# Mutations in a minibinder against prefoldin subunit 6

The starting design is a 75-residue minibinder that lays its third strand alongside a strand of prefoldin subunit 6 from Bacillariaceae, while its helix rests against a target helix.

Target: MAANNPGGAMAAEIDAEVEVFKEIQGQLQSVRTDLQTVLGQMTENEMVQKELELVDSSASVYKMVGPVLIKNSLEDARDTVSKRLEFITAERDRLEAKTKELETRGAAIATKVQQMQATLQQATVAAVNEVAKQAA

Starting design: MEVEKFEPSLIESKYEVDGEEYIQFLPIFKEPTGDGIVIEYKIDVSGMSEEEKRRLVEKFKERAERFRRALEESQ

The predicted pose of the binder on its target:
Amino acid sequence: MAANNPGGAMAAEIDAEVEVFKEIQGQLQSVRTDLQTVLGQMTENEMVQKELELVDSSASVYKMVGPVLIKNSLEDARDTVSKRLEFITAERDRLEAKTKELETRGAAIATKVQQMQATLQQATVAAVNEVAKQAA
Amino acid sequence: MEVEKFEPSLIESKYEVDGEEYIQFLPIFKEPTGDGIVIEYKIDVSGMSEEEKRRLVEKFKERAERFRRALEESQ
Repeated sequence: MAANNPGGAMAAEIDAEVEVFKEIQGQLQSVRTDLQTVLGQMTENEMVQKELELVDSSASVYKMVGPVLIKNSLEDARDTVSKRLEFITAERDRLEAKTKELETRGAAIATKVQQMQATLQQATVAAVNEVAKQAA
Repeated sequence: MEVEKFEPSLIESKYEVDGEEYIQFLPIFKEPTGDGIVIEYKIDVSGMSEEEKRRLVEKFKERAERFRRALEESQ
């Protein structure tokens, strides 16, 4: 029964912290996947924006809505892409901030677990040495 | 949920109106939602040789390919 043994109670506490660490790692994986998606969207919209900067009198711009093409002014098309990039950039910033928060929390828990494991190991070594002295 | 990769496409067509000859290029920038932006270039090629028309088509195809490659490298 680990609950009433000082070493067993610490081992249980270590296990609890490890579970929190695992949850944070799961959240990090999810956020990093989302960030990868957002960065791809950002790249494509930036390239569309660059293409719209090259448009001249030989070109017409349309908005595609499913199978339907709606003629769009160049000004409206540029504004649409700019607003999409603002939204995408804000989402990237949010996800990057969340990543940094989760990394900081994860590092703190990992350090705490390492310290708790070292303390438990030292206590175990001390107990073994004490038993060996008494046997002698 | 699987995320679709963005891929630009280029549609090329030729047509003639009242003795004037045009080549139309449609760069299409499609979003995962199915919405997007289409840019239509209508180019009067009435005075162009077949070789000049081929070079024009090659220029647009190369532009589309460079865009695709840059997108893939950013992923």

Binder G36, V38, E40 and K42 form backbone hydrogen bonds with target M64, Y62, S60 and S58, respectively. Binder F29, I39 and F67 cover a helical face running from target M47 to V55, and binder E31 and R63 form salt bridges.

All structures and outcomes here are computed rather than measured. Each step mutates the binder in its best form so far, called the baseline.

## F29W, K42H and F67Y

Binder F29, in the second strand, touches target V48 and E51; K42 pairs with target S58, and F67 meets target M47. The mutant should bind less avidly than the baseline. It cannot be placed reliably, though the larger aromatic groups may crowd the target helix.

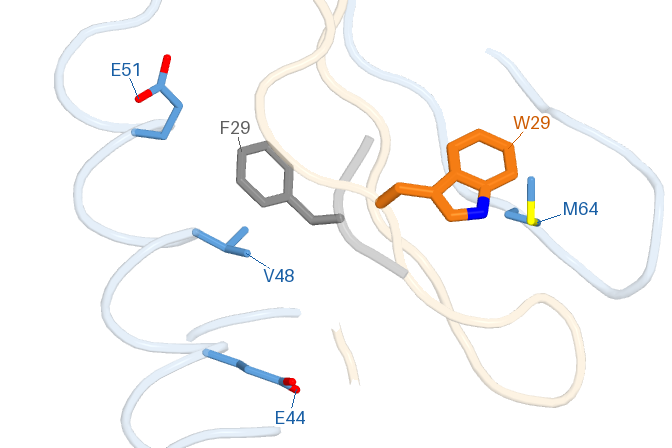
F29W near target E44, V48, E51 and M64, with the old side chain gray, the new one orange and target residues blue. Throughout, dashed lines are the polar contacts of just the one model drawn; the text follows the consensus of the predictions, so the two can differ.

## F6H, I39S and Y41L

Loop residue F6 touches target E44, I39 lies against target E51, L52 and V55, and Y41 meets target A59. The predicted verdict is strongly destabilizing for binding. No dependable pose emerges; three smaller side chains plausibly bury too little nonpolar surface.

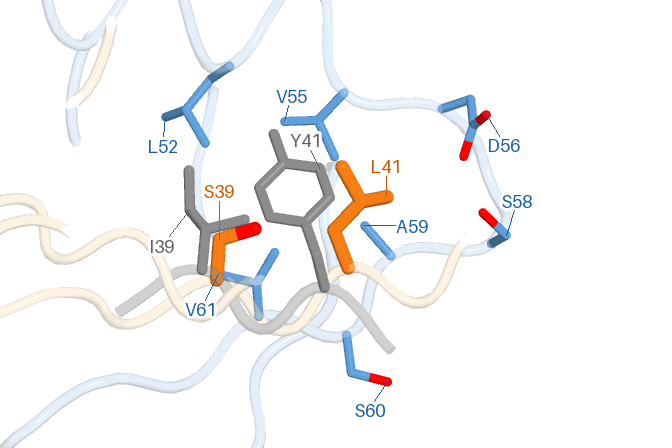
I39S and Y41L near target L52, V55, A59 and V61.

## I39R and Q75M

I39 occupies the patch around target L52 and V55, while terminal Q75 grazes target Q36. In this binder, the pair is predicted to reduce binding sharply. The arrangement becomes uncertain, perhaps because arginine brings charge into a hydrophobic site.

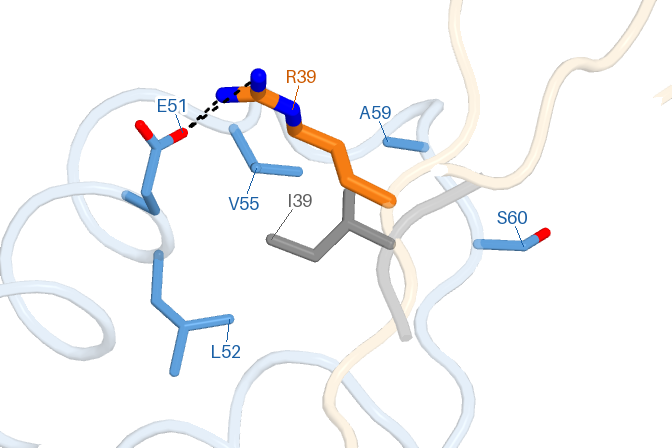
I39R near target E51, L52 and V55.

## V38I, E40M and R63F

V38 touches target M64 and L69, E40 hydrogen-bonds to target Y62, and R63, on the helix, forms a salt bridge with target E51. The mutant should bind far less avidly. Its position is unresolved, but neither methionine nor phenylalanine can supply those polar interactions.

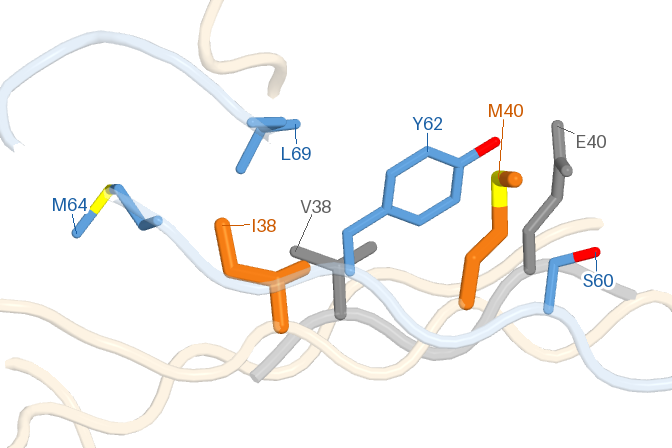
V38I and E40M near target S60, Y62, M64 and L69.

## F29S, E31P and I39V

F29 and I39 flank target E51, and E31 pairs with the charge of target R84. These mutations are predicted to destabilize binding. No reliable complex results; lost hydrophobic bulk or a proline in the second strand could be responsible.

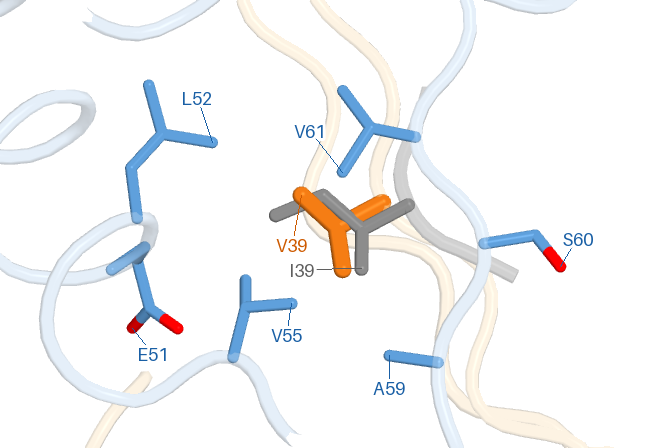
I39V near target E51, L52 and V55.

## I28Q, E40R and R63M

I28 only brushes target M64, whereas E40 and R63 make polar contacts with target Y62 and E51. Together, the changes are expected to weaken binding greatly. The pose is again uncertain, and altering both polar contacts is a possible cause.

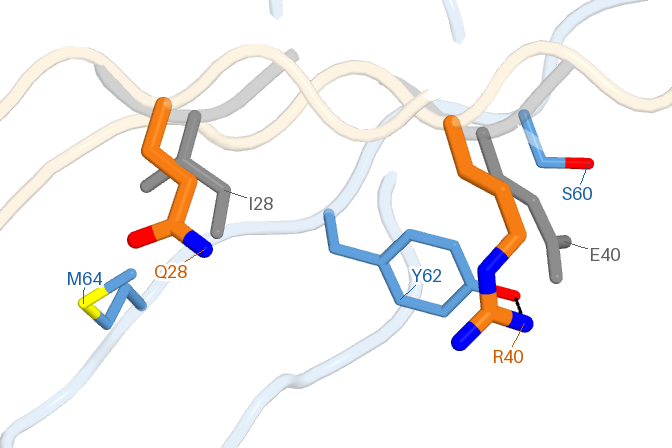
E40R and I28Q near target S60, Y62 and M64.

## P27Q and A70R

P27, in the second strand, has no steady target contact, and helical A70 touches target M47. The mutant should bind more avidly, and it becomes the baseline.

Q27 hydrogen-bonds to target E51, while R70 keeps the M47 contact despite approaching the like charge of target K50. The binder helix gains contacts, including R63 with target L54, as V38 and I39 lose some. Replacing proline may also regularize the strand, but the two contributions cannot be separated.

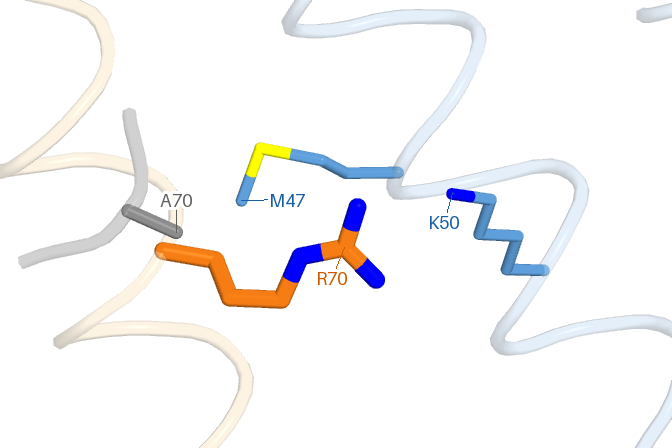
A70R near target M47 and K50.

## S9H, I37T and F67M

S9 makes no consistent contact, I37 skims target V48 and several other residues, and F67 now covers target M47, V48 and E51. The computed verdict is stabilizing for binding, so all three mutations carry forward.

T37 settles against target V48, M67 retains M47 and E51, and H9 has no steady partner. Binder F29 gains target M47 and I39 regains E51, although the Q27 hydrogen bond disappears. Flexible methionine may let the surfaces fit more closely than a rigid ring does.

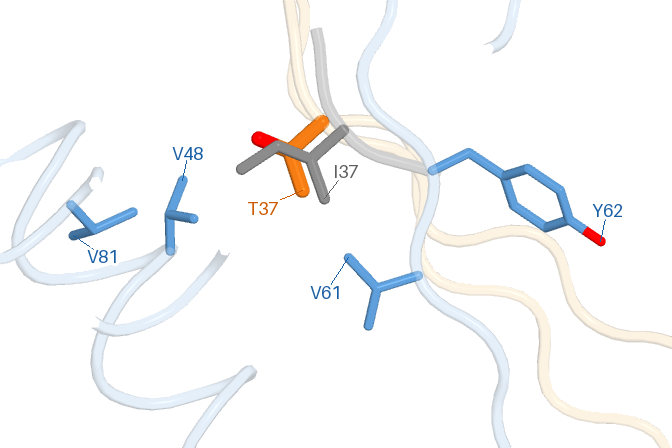
I37T near target V48, V61, Y62 and V81.

## E31K, R70Y and S74T

E31 pairs with target R84, while R70 and S74 touch target M47 and T43. In this binder, the combination is predicted to reduce binding severely. No trustworthy pose remains to show whether the charge reversal or the altered helix face matters more.

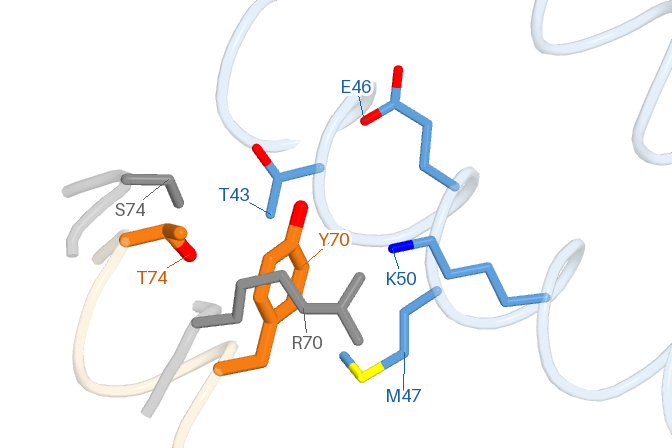
R70Y and S74T near target T43, E46, M47 and K50.

## F29L, T37P and V38S

F29 and T37 both touch target V48; V38 pairs with target Y62 and touches L69. The mutant should bind much less avidly. It has no well-defined placement, possibly because proline distorts the pairing strand while serine removes nonpolar surface.

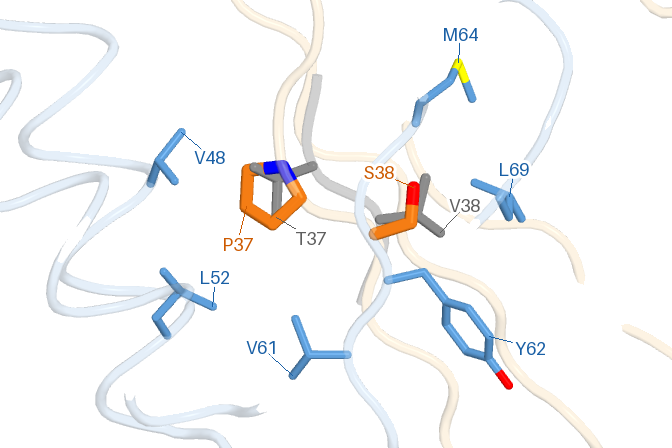
V38S and T37P near target V48, Y62, M64 and L69.

## P8V and A64H

P8, in the first strand, lightly brushes target M47, and helical A64 has no steady contact. The pair is predicted to stabilize binding and joins the baseline.

Neither new residue touches the target consistently. Binder Q27 recovers its hydrogen bond to target E51, and F29 loses target M47. These contacts do not clearly explain the gain, though valine may suit the binder's strand better than proline.

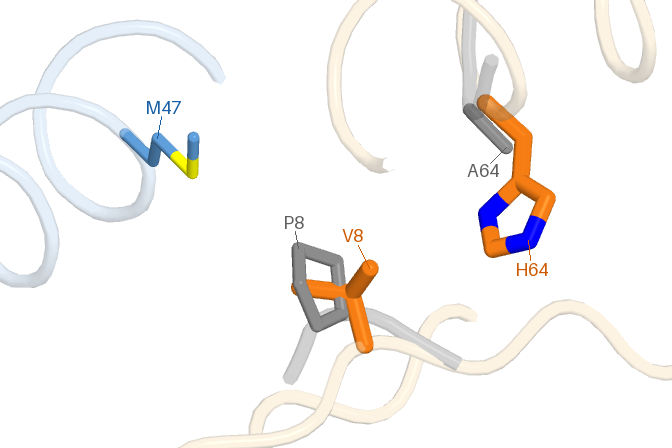
P8V and A64H, with target M47.

## F6L and E40R

F6 touches target E44, and E40 both hydrogen-bonds to and rests against target Y62. In this binder, the changes are expected to reduce binding. L6 keeps its contact and adds a backbone hydrogen bond to target E44. R40 preserves strand pairing but loses the Y62 hydrogen bond, which may account for the decline.

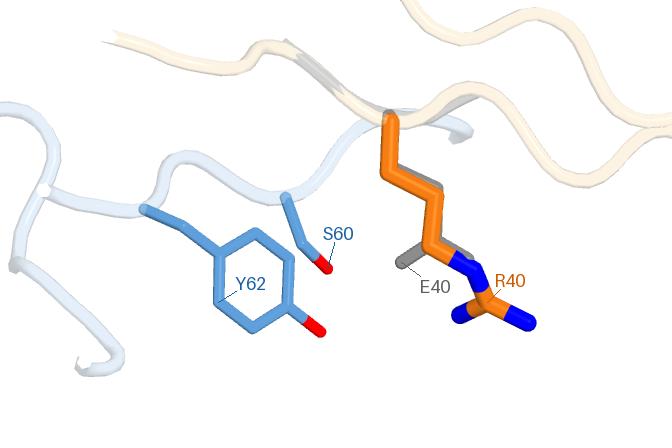
E40R near target S60 and Y62.

## E31G and G36P

E31 supplies the salt bridge to target R84, and G36 pairs with target M64. The mutant should bind far less avidly. The salt bridge vanishes, while P36 keeps the pairing and touches M64. Neighboring binder D35 gains other contacts but loses its hydrogen bond to target G66, suggesting that proline reshapes this end of the strand unfavorably.

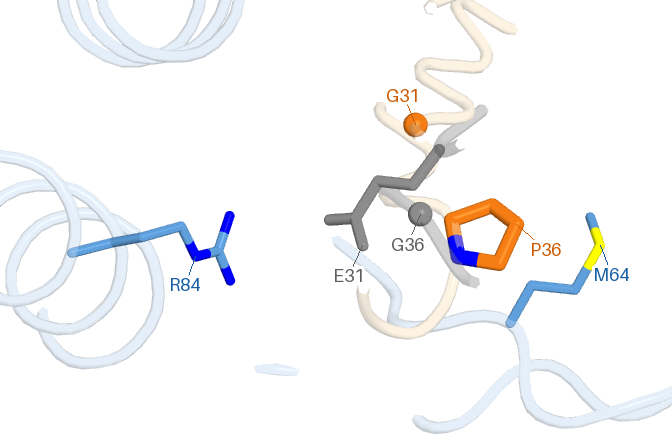
G36P and E31G near target M64 and R84.

## F29M, E31K and S74I

F29 touches target V48 and E51, E31 pairs with target R84, and S74 meets target T43. The predicted verdict is roughly neutral for binding, and the baseline stands. M29 preserves both contacts, K31 has no steady partner, and I74 reaches target G40 as well as T43. The salt bridge therefore seems dispensable, unless the other mutations compensate.

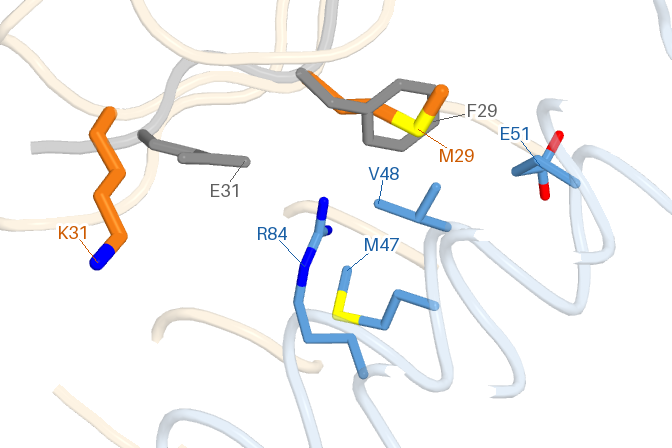
F29M and E31K near target M47, V48, E51 and R84.

## F29Q and L71M

F29 lies against target V48 and E51, and helical L71 against target M47. In this binder, the pair is predicted to reduce binding greatly. Q29 retains only V48, while M71 adds target E44. Binder I39 loses target E51 and L52, so a polar residue at 29 may loosen the neighboring hydrophobic cluster.

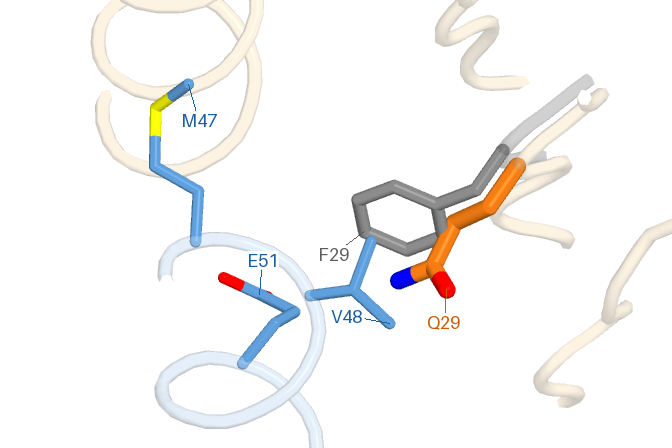
F29Q near target M47, V48 and E51.

## F29Y, I39L and R63M

F29, I39 and R63 all converge on target E51, with I39 also touching L52 and V55. The mutant should bind far less avidly. Y29 keeps its contacts, but L39 trades target E51 and L52 for V61, and M63 forfeits the salt bridge. Binder Q27 and K42 also lose hydrogen bonds, suggesting that the disturbance spreads from E51 to the strand pairing.

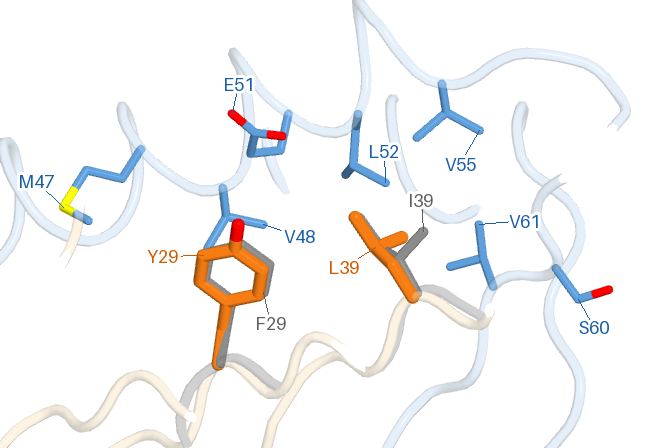
I39L and F29Y near target V48, E51, L52, V55 and V61.

## F6L and V38A

F6 touches target E44, and V38 rests against target M64 and L69. The computed verdict is destabilizing for binding. L6 again adds its backbone hydrogen bond, while A38 keeps strand pairing but loses both nonpolar contacts. Alanine is probably too small, although F6L appears in both modestly weakened variants of this baseline and may share the blame.

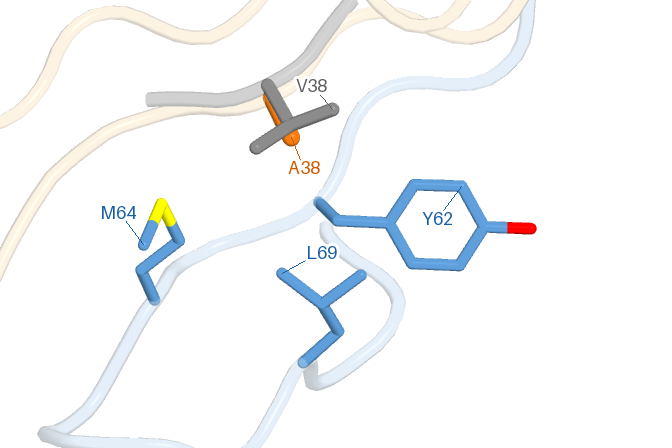
V38A near target Y62, M64 and L69.

## E7D and M67F

E7 has no steady contact, and M67 touches target E51. In this binder, the pair is predicted to reduce binding sharply. D7 likewise lacks a partner, while the restored F67 reaches target M47, V48 and E51. However, binder I39 and E40 lose contacts and K42 unpairs from target S58. The ring may wedge the surfaces apart, consistent with the earlier gain that included F67M.

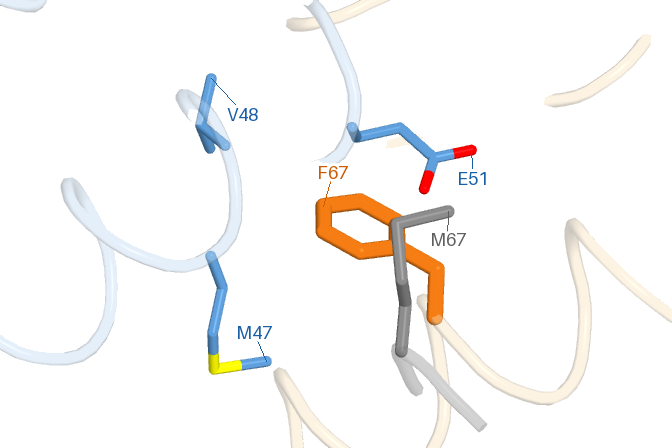
M67F near target M47, V48 and E51.

## The resulting design

The best design carries P8V, S9H, P27Q, I37T, A64H, F67M and A70R and is predicted to bind far better than the start. In its confidently modelled interface, R70 also forms a salt bridge with target E46.

Final design: MEVEKFEVHLIESKYEVDGEEYIQFLQIFKEPTGDGTVIEYKIDVSGMSEEEKRRLVEKFKERHERMRRRLEESQ

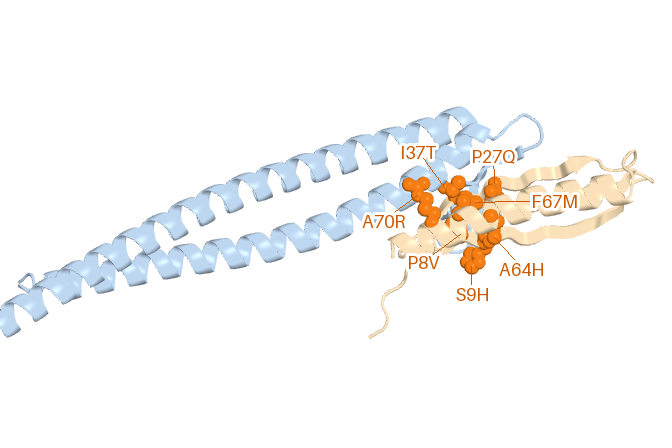
The final complex, with the target pale blue, the binder pale orange and side chains that differ from the start as orange spheres.

## What the target asks of a binder

Because mutations came in groups, individual preferences remain inferences. The predictions favor an undistorted strand, with binder positions 36, 38, 40 and 42 pairing along target M64 to S58. Valine at 38 covers target M64 and L69, isoleucine at 39 fits against target L52 and V55, and glutamate at 40 hydrogen-bonds to target Y62.

Against the target helix, they favor phenylalanine or perhaps methionine at 29, flexible methionine at 67, and arginine at 70 beside target E46 and M47. Target E51 suits polar partners, namely binder Q27 and R63, whereas the salt bridge to target R84 appears less important.

They disfavor new prolines in the interface strands, polar residues at 29 or 39, a smaller side chain at 38, loss of R63, and a return to phenylalanine at 67. Extra local contacts are not expected to help if they unsettle the strand pairing.